Any binder to YaaA, a peroxide stress protein from Lactobacillales, faces a chemically mixed surface, where charged and hydrophobic side chains lie close together along strands and loops. Covering the hydrophobic ones is favorable, but every polar group buried along the way loses its water and needs a new partner.

The target sequence is: MNIIISPSKEMTSTDSQQPAIHLYNGLQFRYLRENLTNEDFSFLNQQLHIISAEHGLLRPLDEIGAYRRDFTEKGLYKKWNDQIYQALVKEGRTILNVASDEFSKTITRYATPEDHIVSVSFFERDSEGHLKKHSTISKKGRGQLVNFIARKRVTNLTDIKSFTDMGYQFSETESGPINWVFIRPKGA

The binder is a nanobody, numbered sequentially along its chain rather than by an antibody scheme, and it starts as: QVQLVESGGGLVQAGGSLRLSCAASGSDPTPLEAGWYRQAPGKERELVAAILKEMIWVYADSVKGRFTISRDNAKNTVYLQMNSLKPEDTAVYYCNFFVERLSDNYIHLHNYWGKGTPVTVSS

Co-folded model of the target and the binder:
Amino acid sequence: MNIIISPSKEMTSTDSQQPAIHLYNGLQFRYLRENLTNEDFSFLNQQLHIISAEHGLLRPLDEIGAYRRDFTEKGLYKKWNDQIYQALVKEGRTILNVASDEFSKTITRYATPEDHIVSVSFFERDSEGHLKKHSTISKKGRGQLVNFIARKRVTNLTDIKSFTDMGYQFSETESGPINWVFIRPKGA
Amino acid sequence: QVQLVESGGGLVQAGGSLRLSCAASGSDPTPLEAGWYRQAPGKERELVAAILKEMIWVYADSVKGRFTISRDNAKNTVYLQMNSLKPEDTAVYYCNFFVERLSDNYIHLHNYWGKGTPVTVSS
Repeated sequence: MNIIISPSKEMTSTDSQQPAIHLYNGLQFRYLRENLTNEDFSFLNQQLHIISAEHGLLRPLDEIGAYRRDFTEKGLYKKWNDQIYQALVKEGRTILNVASDEFSKTITRYATPEDHIVSVSFFERDSEGHLKKHSTISKKGRGQLVNFIARKRVTNLTDIKSFTDMGYQFSETESGPINWVFIRPKGA
Repeated sequence: QVQLVESGGGLVQAGGSLRLSCAASGSDPTPLEAGWYRQAPGKERELVAAILKEMIWVYADSVKGRFTISRDNAKNTVYLQMNSLKPEDTAVYYCNFFVERLSDNYIHLHNYWGKGTPVTVSS
């Protein structure tokens, strides 16, 4: 199973190169790394990919320096073309999309019928039953899901439906076959 | 409120082709996910194909290479091109739209189903 995630604009303050999973330091990555061991990061390195507008397709343990570039720069989608997609599918065609649209477009625009791509969404439900979806909710959920994958040694899509960290539950009724929805109570 | 209307079903000889259409009306939100399911007599409903926003899709193994799902967001329409049809493809075909609506920072998730269009493939 290939897992894709977004990078972070927030990066650790360093002049030296370090593993990408430790360089990125936004909210998603802080939730992702929480209480993980080196063995957990080695496991993630087999399945997890970070999409970078600067570097293309990264593994967690690839050593990189800090940079400032994202796909708001004109012509970058055209420059990369299908190169990020082709690099990913060499690893396999079953893909868990945990990335935002800005980055997942580099994969999804080139997908073929042979690809099996599932996207995940994270919501909070308030006491009146209303759902909320904010960038903060999404980043926390994405990070915690990847943390769960590492701790439980998840290697297949169906096992991610067992994700219950932070009070999340997979919602059968709000999910489709390729867009899986996880909902938690607000304040949980 | 979304209403789904399927069309394009009917009787066809094995090896033939049909193109199913599913048109949405009403408030016209672009669906988050759309799909085709089928149910043969005495069997459970099964996924045939689904498509998310752009070019993300999935196909049942039994239809890969023969069926193609596509969507036209400007018309809120989803298509299923069915080629090389087999008697085993005989079923009622259902369209499904999964819709996310944003209202005052609240999100509403709804599943909409069509009434179904029968497809019969004769030998």

All structures here are predicted, and each effect on binding is a computed judgment of the modelled interface, not a measurement. Each trial modifies the template, meaning the best design so far. The first template has no reliable placement on the target.

Trial 1 changes methionine 55 to aspartate in CDR2 and tyrosine 106 to lysine in CDR3, and the predicted effect is negative. Both mutations trade a largely hydrophobic side chain for a charge, but neither design docks convincingly, so no contact explains the result. The template stays.

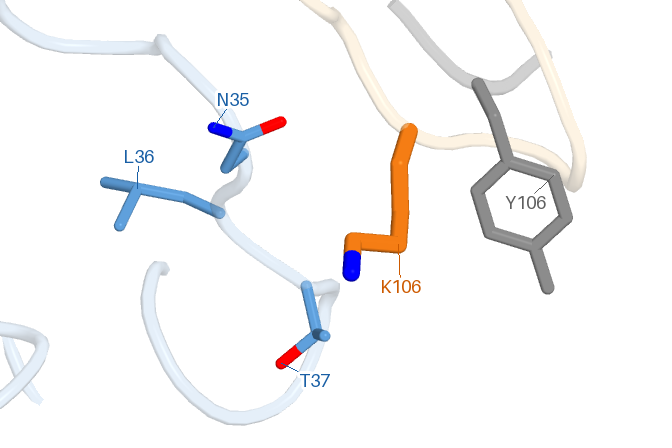
Tyrosine 106 to lysine near target Asn35, Leu36 and Thr37, with the old binder laid onto the new pose, the old side chain gray, the new one orange and target residues blue. Throughout, dashed lines are the polar contacts of just the one model drawn; the discussion ignores those that don't recur across predictions.

In trial 2, leucine 109 to isoleucine in CDR3 underperforms in silico. The mutation keeps the volume and moves the branch point next to the backbone. With the pose still uncertain, I cannot tie the loss to a contact.

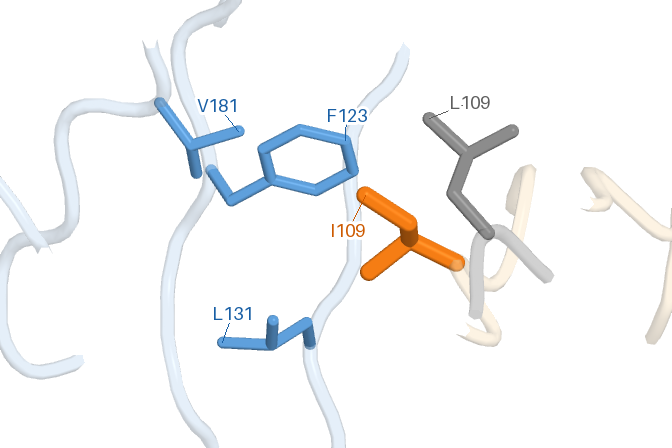
Leucine 109 to isoleucine near target Phe123, Leu131 and Val181, with the old binder laid onto the new pose.

Trial 3, leucine 109 to methionine, is predicted to impair binding. A longer, more flexible hydrophobic chain does not settle the placement either, and the binder keeps Leu109.

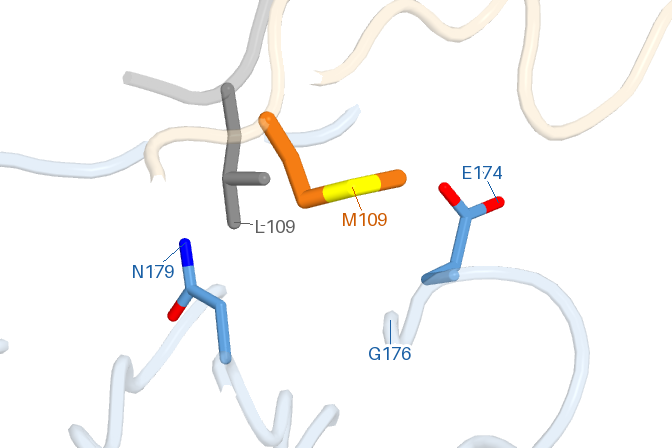
Leucine 109 to methionine near target Glu174, Gly176 and Asn179, with the old binder overlaid on the new pose.

With isoleucine 107 to leucine in trial 4, predicted binding is reduced. This CDR3 mutation removes a beta branch, a feature that generally favors an extended backbone, though there is no dependable pose against which to check that idea.

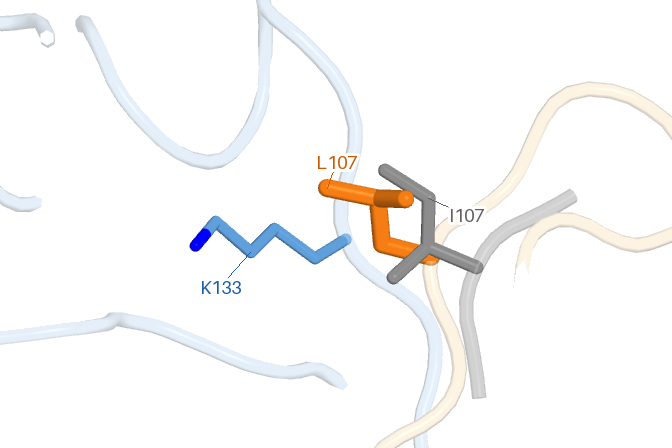
Isoleucine 107 to leucine near target Lys133, with the old binder overlaid on the new pose.

Trial 5 combines isoleucine 51 to tyrosine in CDR2 with phenylalanine 98 to leucine in CDR3 and is predicted to diminish binding. One loop gains an aromatic ring and the other loses one. The docking remains unresolved, and the cost cannot be divided between them.

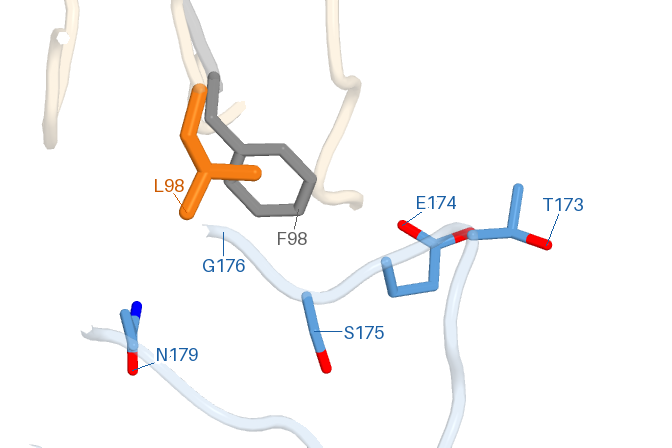
Phenylalanine 98 to leucine, with target Thr173 through Gly176 and Asn179.

Trial 6 pairs phenylalanine 98 to leucine with isoleucine 107 to valine, and the pair underperforms in silico. Both trim hydrophobic surface from CDR3, again with no trustworthy contacts to read. The starting sequence is still the template.

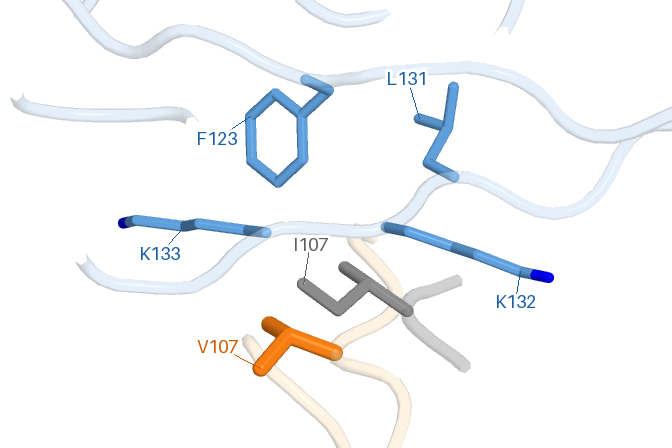
Isoleucine 107 to valine, with target Phe123, Leu131, Lys132 and Lys133.

Trial 7 changes glutamate 33 to aspartate in CDR1 and leucine 102 to threonine in CDR3, and predicted binding is improved. A defined pose now appears. The binder's Asp33 lies against target Gly176, Pro177 and Ile178 and hydrogen bonds to the backbone of Ile178 and Asn179, while the binder's Thr102 makes no consistent contact. Aspartate is a methylene shorter than glutamate, which plausibly lets its carboxylate meet that backbone as the surfaces close together. The mutations arrive together, however, so neither can claim the gain alone. Both enter the template.

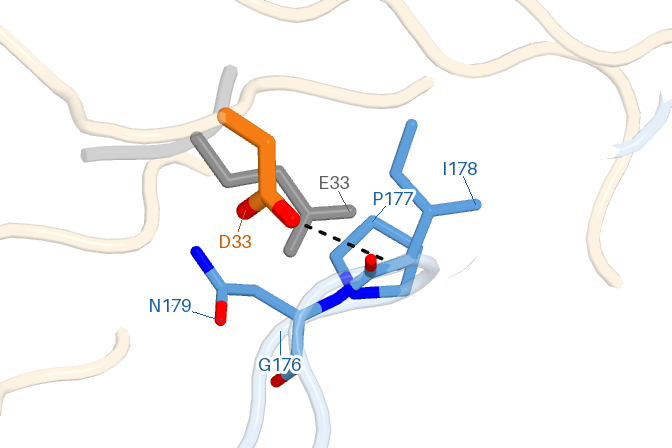
Glutamate 33 to aspartate, with target Gly176, Pro177, Ile178 and Asn179.

Trial 8 makes phenylalanine 98 to leucine on its own, and the predicted effect is strongly negative. In the template, the binder's Phe98 rests on target Glu174, Ser175, Gly176 and Asn179. With leucine, the nanobody no longer has a reliable placement. A flat ring probably suits this loop because serine and glycine leave the backbone accessible, and a smaller, branched side chain would cover it poorly. Phe98 stays.

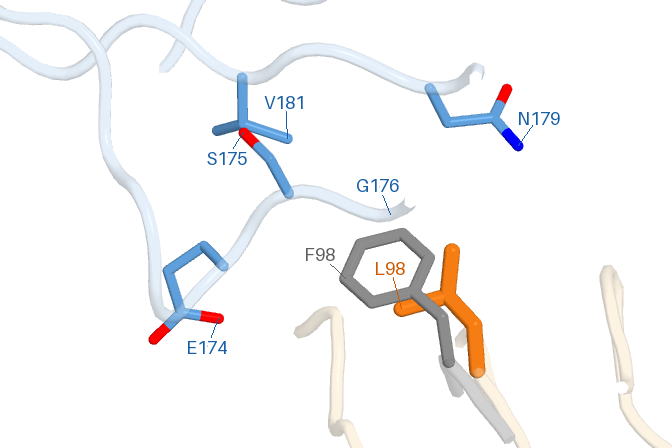
Phenylalanine 98 to leucine, with target Glu174, Ser175, Gly176, Asn179 and Val181.

In trial 9, leucine 32 to valine in CDR1 is predicted to impair binding. The binder's Leu32 only grazes target Asn179, yet with valine the pose becomes uncertain. So light a contact hardly explains that. Leucine may instead help shape the loop that presents Asp33, and it remains in the template.

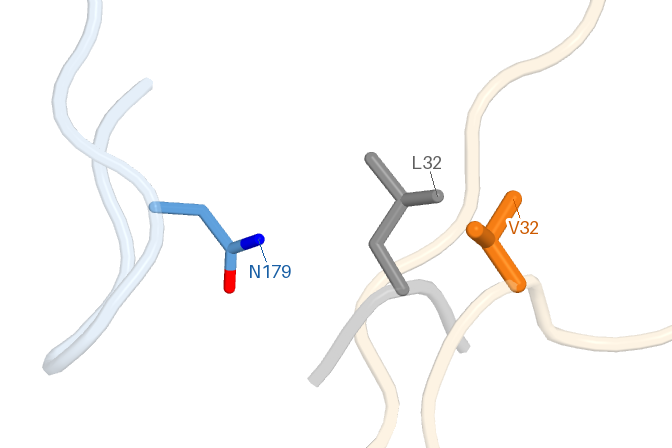
Leucine 32 to valine, with target Asn179.

Trial 10 changes histidine 108 to serine and histidine 110 to lysine, and the design outperforms the template in silico. Neither CDR3 position engages the target consistently before or after, so the contacts offer no explanation. An effect on loop conformation or overall charge is possible. Both mutations are carried forward.

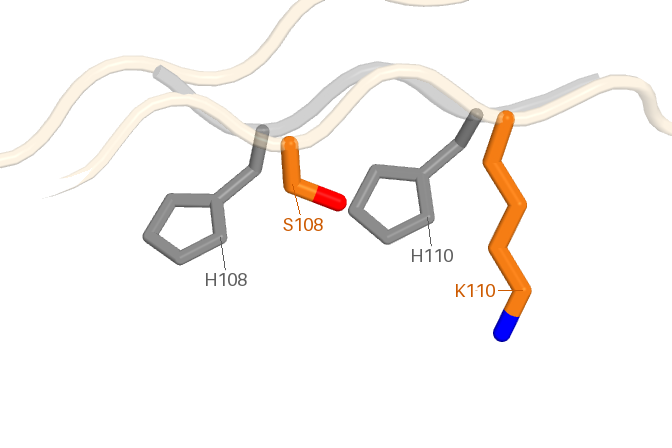
Histidine 108 to serine and histidine 110 to lysine, with no target residue close enough to draw.

Trial 11, leucine 52 to serine in CDR2, is predicted to boost binding substantially. Either side chain touches target Ile178, and the difference appears elsewhere: the binder's Asp33 now also packs against target Asn179 and hydrogen bonds to its side chain. My inference is that leucine crowds this corner, and that the small serine lets CDR1 seat more closely. Ser52 joins the template.

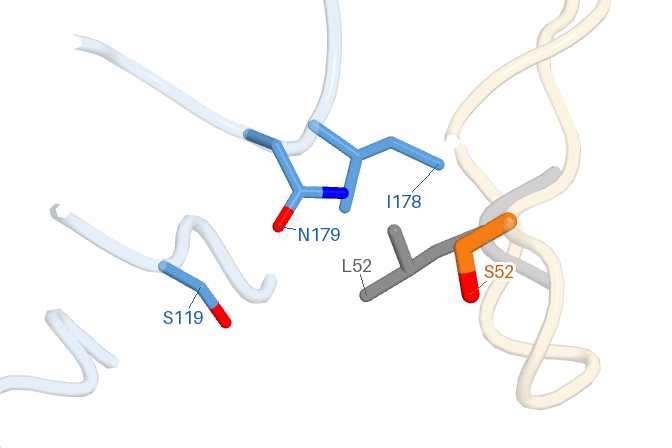
Leucine 52 to serine, with target Ser119, Ile178 and Asn179.

Trial 12 changes leucine 32 to tyrosine in CDR1 and alanine 50 to threonine in CDR2, and predicted binding is sharply reduced. Tyrosine gives up the light touch on target Asn179. The binder's Ala50 fits against target Pro177 and Ile178, whereas threonine retains only Pro177. The binder's Asp33 also loses its packing on those residues and its hydrogen bond to the Ile178 backbone.

New contacts form in CDR3, where Asn105 makes a backbone hydrogen bond with target Lys133 and Tyr106 meets target Lys132, but they evidently do not compensate. Added bulk at either mutated position could be tipping the nanobody away from the proline loop. Neither mutation is kept.

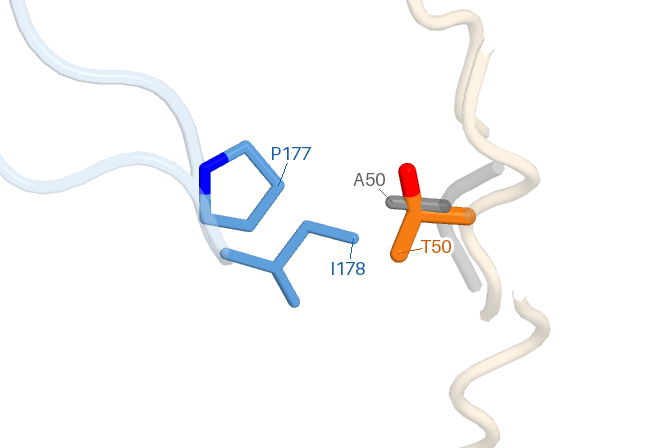
Alanine 50 to threonine, with target Pro177 and Ile178.

For trial 13, serine 52 to threonine with tyrosine 106 to phenylalanine, the predicted effect is negative. Binder position 52 still touches target Ile178, and the ring at 106 still lies against target His130, so the contacts do not reveal the cause. An extra methyl at 52 would fit the crowding inferred for leucine, but the missing hydroxyl at 106 could equally matter. The template is unchanged.

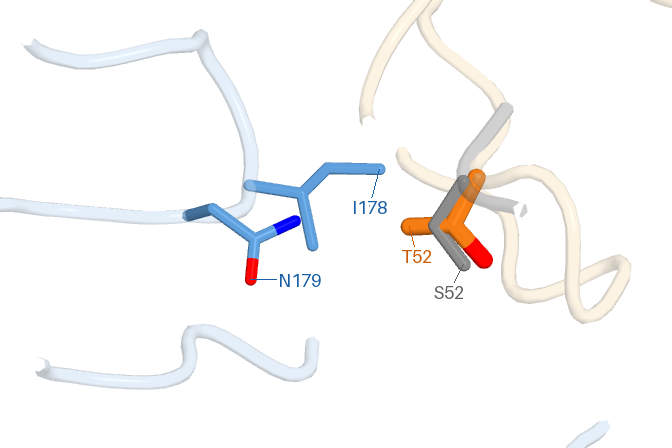
Serine 52 to threonine, with target Ile178 and Asn179.

Trial 14 changes isoleucine 107 to methionine and leucine 109 to isoleucine, and it underperforms by a wide margin in silico. Methionine preserves what Ile107 does, packing against target Phe123 and Leu131 and pairing backbone to backbone with Leu131. The binder's Leu109 reaches target Phe123, Leu131, Glu174 and Val181, but isoleucine lets go of Leu131 and Val181. Over in CDR1, Asp33 loses its packing on target Pro177 and Ile178 and its hydrogen bond to the Ile178 backbone.

Leucine branches farther from the backbone and probably fills this hydrophobic patch better. That agrees with trials 2 and 3, where isoleucine and methionine each fall short of leucine, although a contribution from position 107 cannot be excluded. Both mutations are dropped.

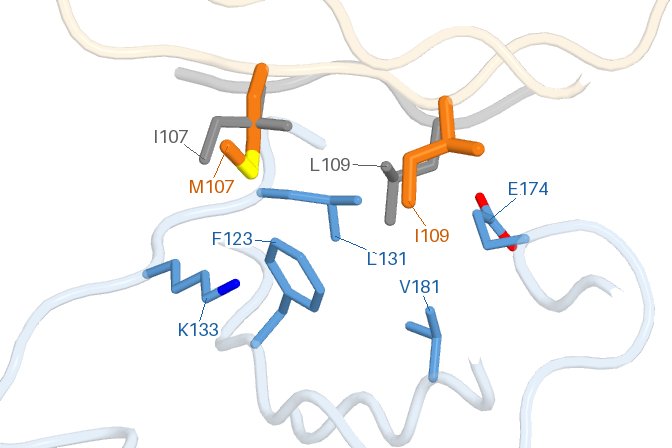
Leucine 109 to isoleucine and isoleucine 107 to methionine, with target Phe123, Leu131, Lys133, Glu174 and Val181.

Trial 15, leucine 32 to tyrosine with alanine 50 to valine, is predicted to diminish binding greatly. Valine keeps alanine's contacts with target Pro177 and Ile178, while the new tyrosine finds no stable partner. The binder's Tyr106 again picks up target Lys132, but Asp33 loses its packing on target Pro177 and its hydrogen bonds to the backbone of Ile178 and Asn179. This design and that of trial 12 share both Tyr32 and a beta-branched residue at 50, so either feature could be displacing the aspartate. The template stands.

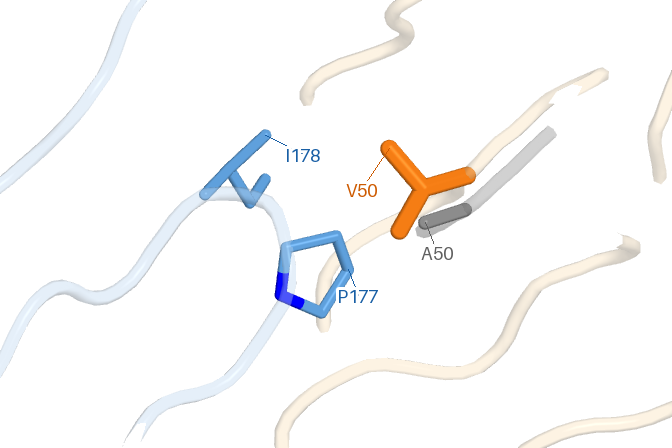
Alanine 50 to valine, with target Pro177 and Ile178.

The best design is the one from trial 11, which differs from the start by carrying Asp33, Ser52, Thr102, Ser108 and Lys110. Its predicted binding is far better than that of the starting nanobody, and its interface is modelled with confidence.

Its sequence is: QVQLVESGGGLVQAGGSLRLSCAASGSDPTPLDAGWYRQAPGKERELVAAISKEMIWVYADSVKGRFTISRDNAKNTVYLQMNSLKPEDTAVYYCNFFVERTSDNYISLKNYWGKGTPVTVSS

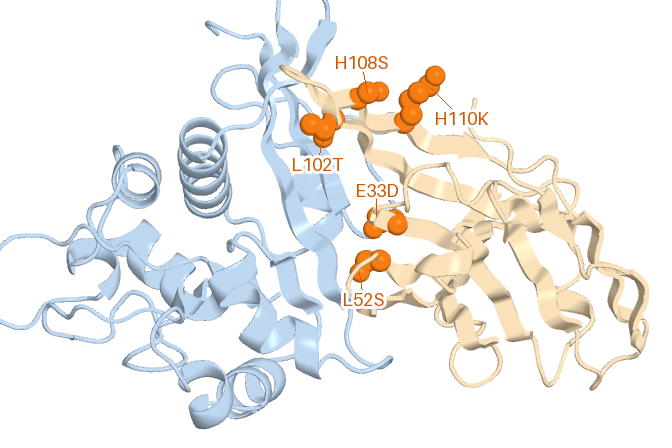
The whole final complex, with the target pale blue, the binder pale orange and the side chains that differ from the start as orange spheres.

The predictions favor a binder that fits closely around the target segment from Thr173 to Asn179. They want a short carboxylate at binder position 33 to hydrogen bond with its backbone, an aromatic ring at 98 to cover target Glu174 through Gly176, and small residues beside target Ile178, namely alanine at 50 and serine at 52. The binder's Asn111 adds hydrogen bonds to the backbone of target Thr173 and Ser175, and framework Leu47 leans on target Pro177.

The neighboring hydrophobic patch of target Phe123, Leu131 and Val181 is best served in these models by leucine at 109 and isoleucine at 107, with the backbone of 107 bonded to target Leu131 and the ring of Tyr106 against target His130. Binder residues Ile56, Trp57, Val58 and Tyr59 extend the footprint over target Thr108, Thr112, Pro113, His116 and Ile117, though no trial tests them.

The predictions argue against bulk at 52, leucine in place of the ring at 98, and even conservative replacements for Leu32, Ile107 or Leu109. They also disfavor enlarging 32 and 50 together. Above all, they favor keeping the binder's Asp33 seated on the target backbone, since every design that loosens it fares much worse in silico, even when new contacts form elsewhere.